Client: The target is a DUF6916 domain-containing protein from Hahella.

Target sequence: MFTHDQFQSNQDKTFYATYDSSQPPLELTLVEVSDKKELGGGFESFSVIFKAGKDKGLMPQQTCAVKNDNCGAHDIFIVPVAEKDDCYLYESVFSYKVGN

Starting nanobody sequence: EVQLVESGGGLVKPGGSLRLSCAASGFTLRFDVMAWFRQAPGKEREFVSKIGMTGNTKYADSVKGRFTISRDNAKNSLYLQMNSLRAEDTAVYYCARLKGYWSGDEWIWGQGTLVTVSS

Consultant: All structures and outcomes discussed here are computed predictions, unverified by measurement.

Client: Can you tell me whether binding gets worse or better with L29G, numbering sequentially along each chain?

Consultant: Far worse, the model predicts. The binder's Leu29, in CDR1, has no steady contact with the target, yet glycine there leaves no reliable binding pose. The contacts don't explain this, though leucine may support the loop's shape. The starting design remains our reference.

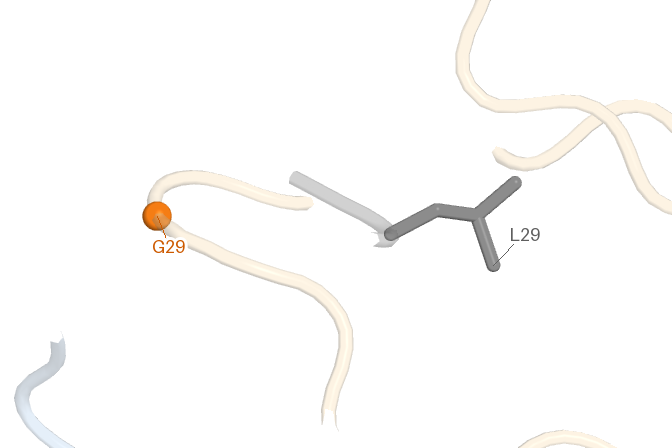
L29G laid onto the earlier design's pose, with the old side chain gray and the new orange; target residues, blue in close-ups, are too distant to appear here. Dashes in these pictures mark polar contacts in a single prediction; the text counts only contacts that most of the models share.

Client: Does F31W hurt the nanobody's binding?

Consultant: No, it is predicted to help. Phe31 in CDR1 lies against the target's Ile49, Val81 and Glu91 and makes a backbone hydrogen bond to Lys84. Tryptophan keeps all of this and also reaches Ala82, while the binder's Met53 gains contact with target Leu89. The larger ring probably covers this mostly nonpolar patch more fully. This variant becomes the reference.

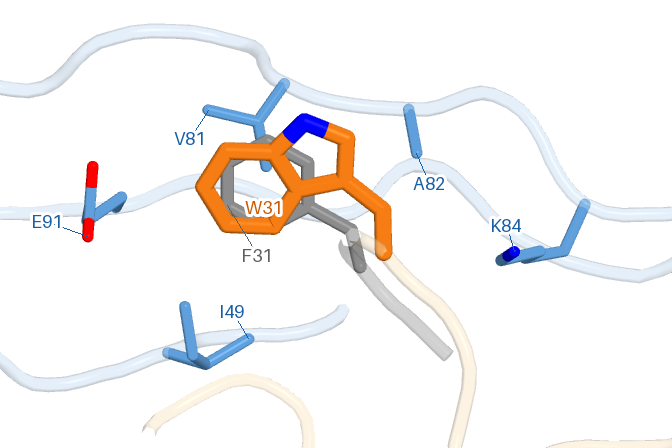
F31W with target Ile49, Val81, Ala82, Lys84 and Glu91.

Client: Does M53F weaken or strengthen the association with the target?

Consultant: It weakens it, in the prediction. At this CDR2 position, phenylalanine keeps methionine's backbone hydrogen bond to target Glu32 and its packing against Glu32, Ile49 and Leu89. However, the binder's Trp31 loses touch with target Glu91, so a rigid ring may fit less comfortably than a flexible chain.

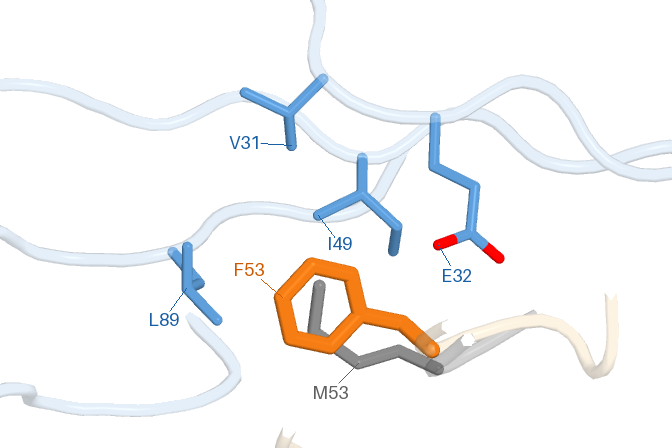
M53F with target Val31, Glu32, Ile49 and Leu89.

Client: True or false: W31L would cost the binder some of its binding.

Consultant: True, a large loss is predicted. Trp31 covers the target's Ile49, Val81, Ala82 and Glu91, whereas with leucine the model cannot place the binder confidently. Being nonpolar is apparently not enough without a broad ring.

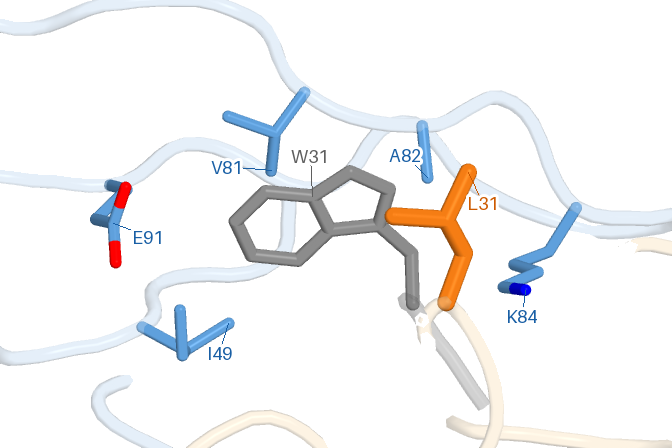
W31L with target Ile49, Val81, Ala82, Lys84 and Glu91.

Client: Is binding worse or better with D32K?

Consultant: Much worse, by prediction. Asp32 in CDR1 forms a salt bridge with the target's Lys84, and the lysine variant has no dependable pose. Reversing the charge probably turns an attraction into a repulsion.

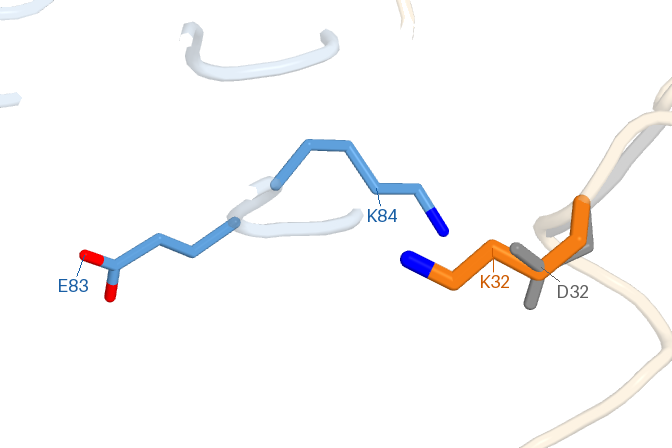
D32K laid onto the earlier design's pose, with target Glu83 and Lys84.

Client: Does W31N+M53H hurt binding?

Consultant: Yes, predicted binding suffers badly. In the reference, the binder's Trp31 and Met53 both touch target Ile49, and between them cover Val81, Ala82 and Leu89. With asparagine and histidine, no convincing complex emerges. More polar side chains plausibly suit this surface poorly, but the effects of the two changes cannot be separated.

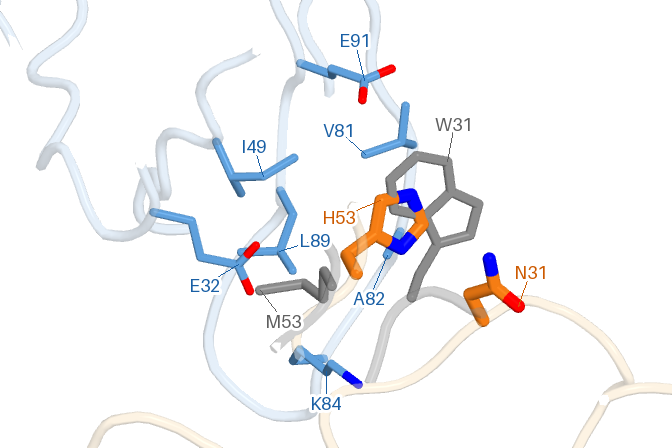
W31N+M53H with target Glu32, Ile49, Val81, Ala82, Lys84, Leu89 and Glu91.

Client: Does D32A weaken or strengthen the association?

Consultant: It is expected to weaken it greatly. Alanine cannot make the salt bridge from the binder's Asp32 to target Lys84, and the binder's placement becomes uncertain. Since a neutral residue also fares so poorly, the attraction itself seems to matter, beyond simply avoiding a positive charge.

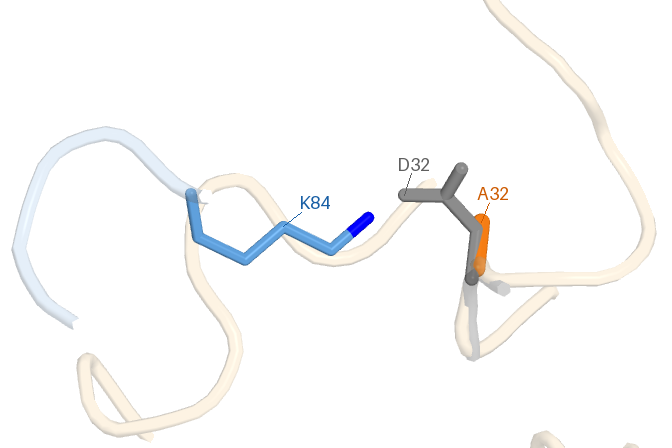
D32A laid onto the earlier design's pose, with target Lys84.

Client: True or false: T54L would cost some binding.

Consultant: False; the model has it gaining binding. Thr54 in CDR2 sits against the target's Glu32, Ser34 and Ile49. Leucine gives up a side-chain hydrogen bond to Glu32, keeps the backbone one, and extends the packing to Val33, Ser47 and Val48.

Its neighbors adjust too. The binder's Gly55 and Asn56 gain backbone hydrogen bonds to target Glu32, and Asn56 takes over from Met53 in packing against that residue, while letting go of target Ser34 and Asp35. Fuller coverage of the strands probably outweighs the losses. The reference now carries F31W+T54L.

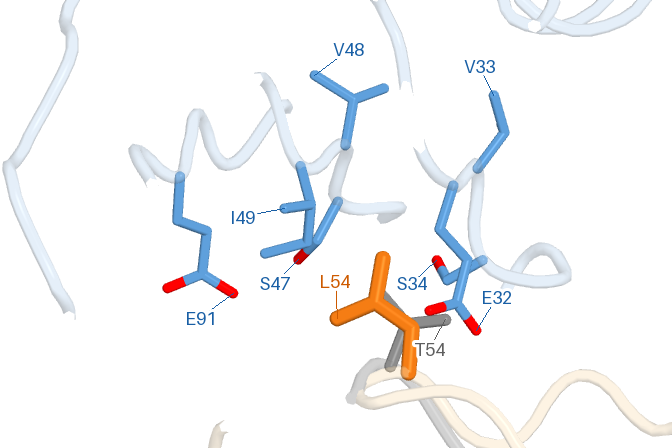
T54L with target Glu32, Val33, Ser34, Ser47, Val48, Ile49 and Glu91.

Client: Does binding get worse or better with K99N?

Consultant: Worse, the prediction says. Lys99 in CDR3 rests against the target's Asp85, which the shorter, uncharged asparagine only grazes. The binder's Trp102 gains contact with target Gly53 and Cys87, but its Trp31 loses Glu91, and its Gly55 and Asn56 lose their backbone bonds to Glu32. The cost may therefore be spread across the interface.

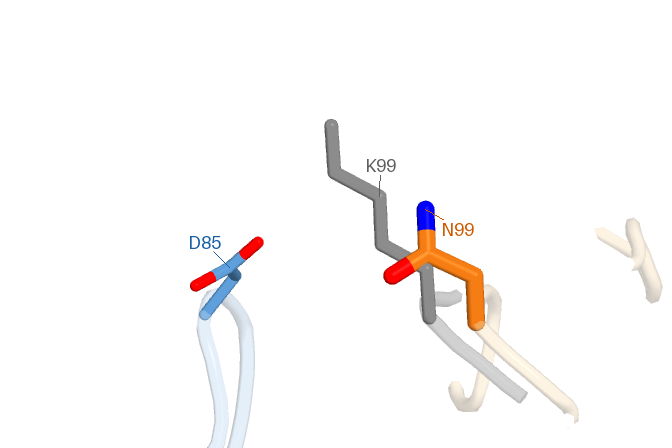
K99N with target Asp85.

Client: Does Y101L hurt binding?

Consultant: Yes, it is predicted to. Tyr101 in CDR3 makes backbone hydrogen bonds to the target's Lys51 and Asp86 and lies against Lys84, Cys87 and Leu89. Leucine adds packing on Lys51 but loses the Asp86 bond and the Lys84 contact. The binder's Trp31, Met53 and Gly55 each lose a contact too, suggesting that tyrosine helps seat the other loops.

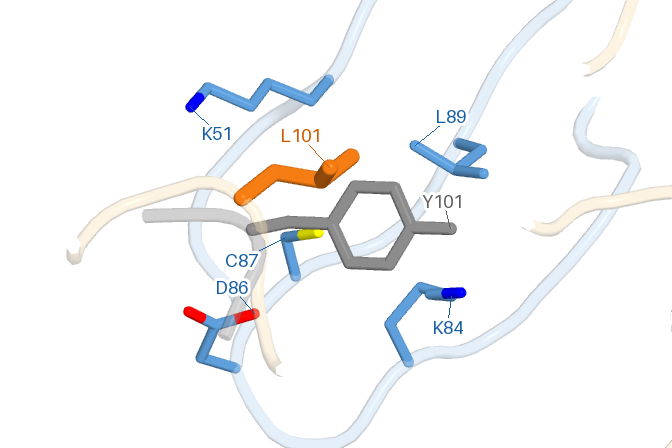
Y101L with target Lys51, Lys84, Asp86, Cys87 and Leu89.

Client: With Leu54 now in the binder, does W31L weaken or strengthen the association?

Consultant: It weakens it sharply in the model. Tryptophan's contacts with target Ile49, Val81, Ala82 and Glu91 again give way to a complex with no trustworthy pose. The added CDR2 packing apparently cannot make up for the ring.

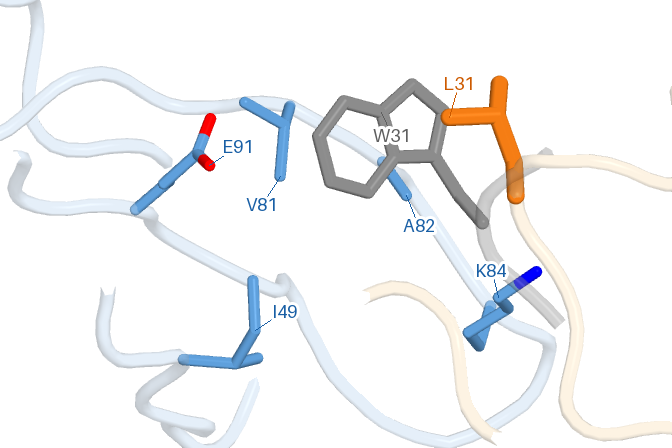
W31L in the Leu54 binder, with target Ile49, Val81, Ala82, Lys84 and Glu91.

Client: True or false: N56W would cost the binder some binding.

Consultant: True, predicted binding drops. Asn56 in CDR2 touches target Glu32, bonds to it through the backbone, and also hydrogen-bonds to the backbone of Val33. Tryptophan finds no lasting contact. The binder's Met53 regains packing on Glu32, but its Gly55, Tyr101 and Trp102 each lose a contact. A small polar side chain seems better suited to this stretch of target backbone.

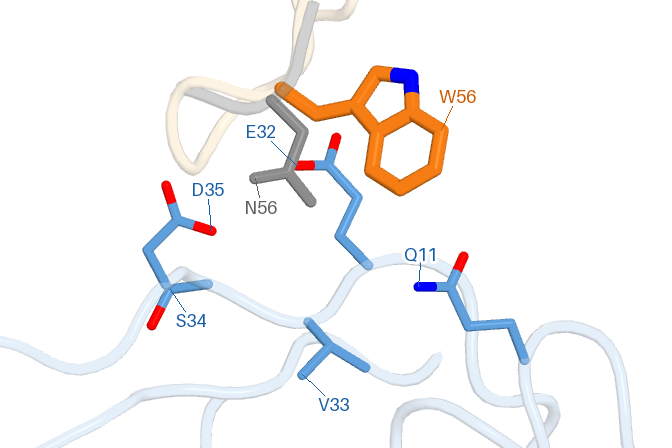
N56W with target Gln11, Glu32, Val33, Ser34 and Asp35.

Client: Can you tell me whether L54N makes binding worse or better?

Consultant: Far worse, as modelled. The binder's Leu54 spans target residues Glu32 to Ser34 and Ser47 to Ile49, and with asparagine no clear binding arrangement is found. Asparagine is similar in size but polar, so leucine's advantage over both it and threonine probably comes from its larger nonpolar surface.

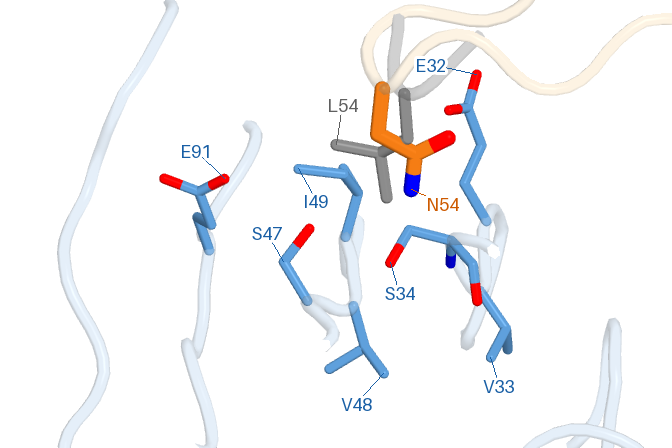
L54N with target Glu32, Val33, Ser34, Ser47, Val48, Ile49 and Glu91.

Client: Does W31Q+D32E hurt binding?

Consultant: Yes, the expected loss is large. Glutamine gives up tryptophan's packing and only brushes target Lys84, while glutamate preserves the salt bridge to that lysine. Among other shifts, the binder's Met53 loses target Ile49 and its Leu54 loses Val33. The contacts point toward the missing ring, but neither change appears alone, so glutamate cannot be assumed harmless.

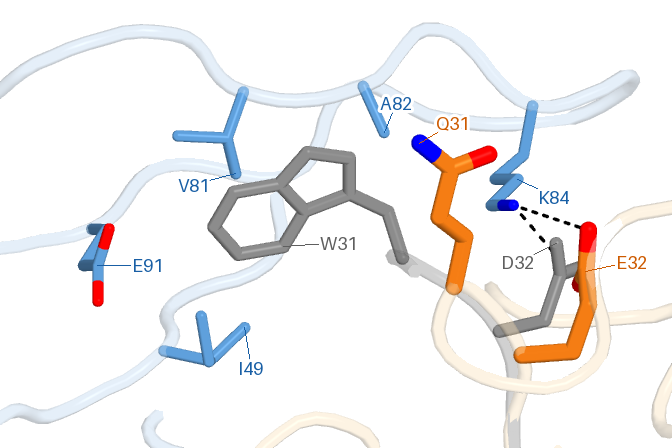
W31Q+D32E with target Ile49, Val81, Ala82, Lys84 and Glu91.

Client: Does W31E weaken or strengthen the association?

Consultant: It is predicted to weaken it. Glutamate holds none of tryptophan's contacts, and the binder's Leu54 loses target Val33. In CDR3, Leu98 and Lys99 gain backbone hydrogen bonds to target Lys84 and Asp85, respectively, while Tyr101 trades target Lys84 and Cys87 for Val31. Those new bonds may be why the loss is smaller than with leucine at position 31, though that is uncertain.

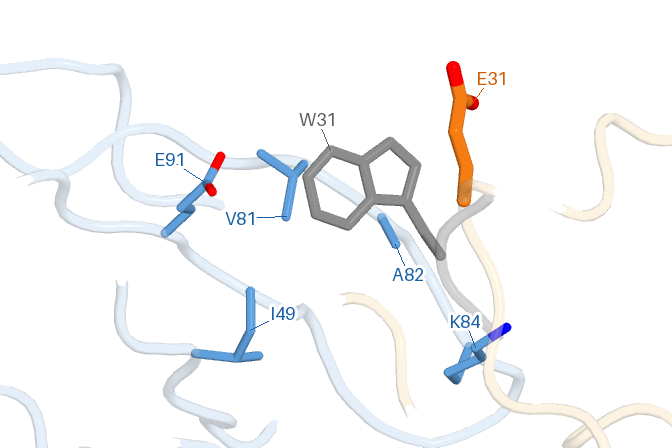
W31E with target Ile49, Val81, Ala82, Lys84 and Glu91.

Client: True or false: K99R would cost some binding.

Consultant: True, according to the model. Arginine keeps the positive charge but not lysine's steady contact with target Asp85, and the binder's Trp102 loses target Thr29. Since asparagine also does worse, lysine's particular shape may matter here, and charge alone seems insufficient.

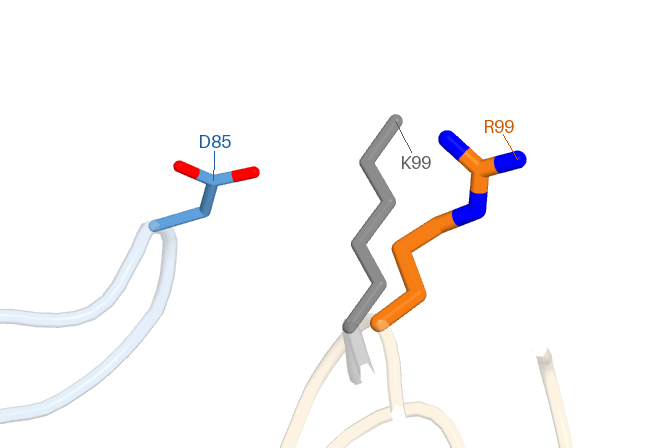
K99R with target Asp85.

Client: Is binding worse or better with G55Y+Y101W?

Consultant: Worse, in the prediction. In CDR2, Tyr55 only skims target Glu32, where glycine makes a backbone hydrogen bond. In CDR3, Trp101 keeps tyrosine's backbone bonds and its contact with target Leu89, but leans on Val31 and Lys51 instead of Lys84 and Cys87. The binder's Trp31 also loses target Glu91, and its Trp102 loses Thr29. Either change, or both, could be responsible.

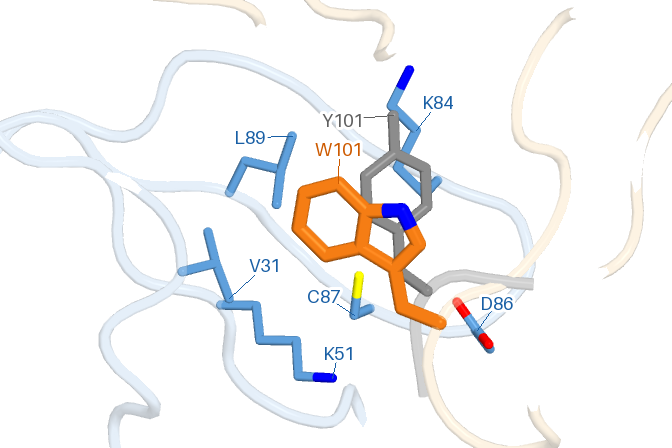
The Y101W change with target Val31, Lys51, Lys84, Asp86, Cys87 and Leu89.

Client: Does G55Y+G100D hurt binding?

Consultant: No, it is expected to help. Here Tyr55 retains glycine's backbone hydrogen bond to target Glu32. In CDR3, Gly100 has only a glancing contact with target Asp86, and aspartate puts a like charge near it, which is normally unfavorable. The contacts don't explain the gain. Replacing glycines might stiffen the loops, but neither change can take the credit alone. Both join the reference.

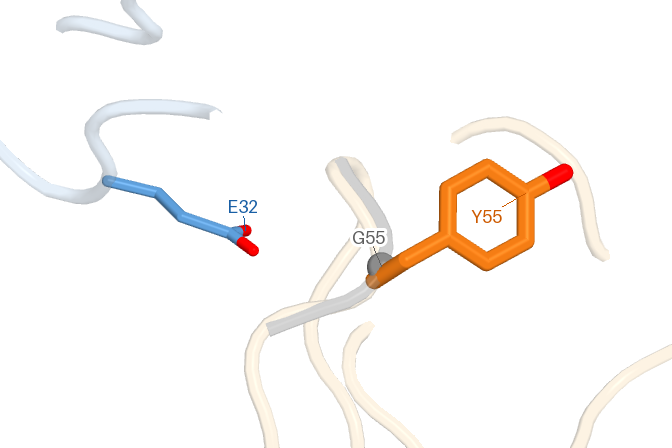
The G55Y change with target Glu32.

Client: On this reference, does W31L weaken or strengthen the association?

Consultant: It greatly weakens the predicted association. Leucine keeps the backbone hydrogen bond to target Lys84 but none of tryptophan's packing on Ile49, Val81, Ala82 and Glu91. The binder's Met53 also loses target Ile49, and its Trp102 loses Thr29. The backbone bond appears insufficient without the ring, so Trp31 stays.

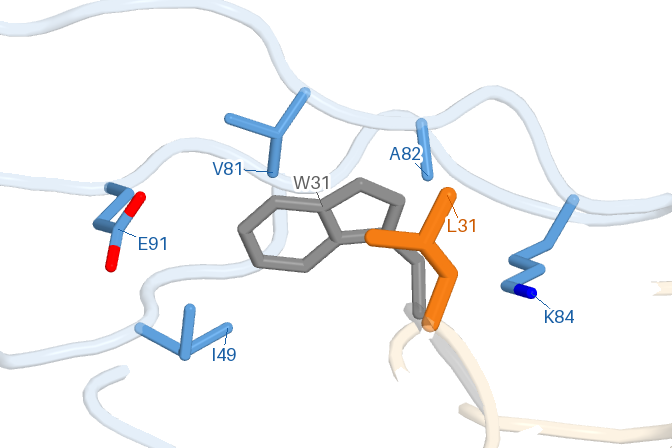
W31L in the binder carrying Tyr55 and Asp100, with target Ile49, Val81, Ala82, Lys84 and Glu91.

Client: Which design is best overall?

Consultant: The one carrying F31W+T54L+G55Y+G100D. It is predicted to bind far better than the start, and its interface is modelled with confidence.

Final sequence: EVQLVESGGGLVKPGGSLRLSCAASGFTLRWDVMAWFRQAPGKEREFVSKIGMLYNTKYADSVKGRFTISRDNAKNSLYLQMNSLRAEDTAVYYCARLKDYWSGDEWIWGQGTLVTVSS

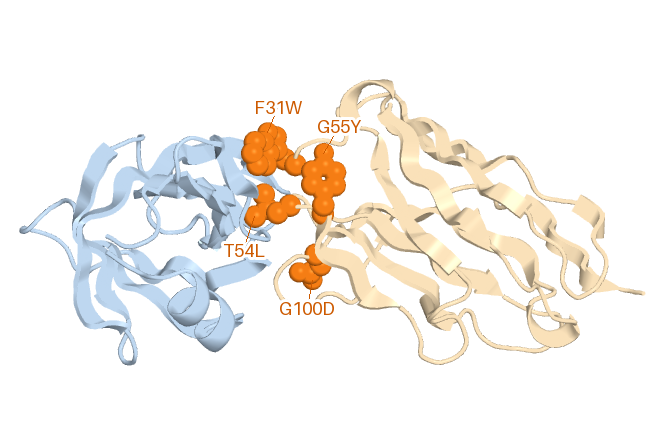
The whole final complex, with the target pale blue, the binder pale orange and the side chains that differ from the start as orange spheres.

Client: What does this target want from a binder?

Consultant: The predictions favor nonpolar coverage of its strands around Ile49, supported by backbone hydrogen bonds and a salt bridge. In CDR1, that means a broad aromatic ring at position 31, preferably tryptophan, over target Ile49, Val81 and Ala82, and aspartate at 32 to pair with target Lys84.

In CDR2, they favor flexible methionine at 53, nonpolar leucine at 54 and small, polar asparagine at 56, with the loop's backbone bonding to target Glu32. In CDR3, they prefer lysine at 99 and tyrosine at 101, near the target's stretch from Lys84 to Cys87. The binder's Trp102 also lies in the interface, though no variant tests it, and its Tyr55 and Asp100 are supported only as a pair.

The changes to avoid, by these predictions, are smaller or polar residues at 31, loss or reversal of the charge at 32, a polar side chain at 54, and bulky rings at 53 or 56. Even a conservative swap, such as arginine at 99, can lower the expected binding.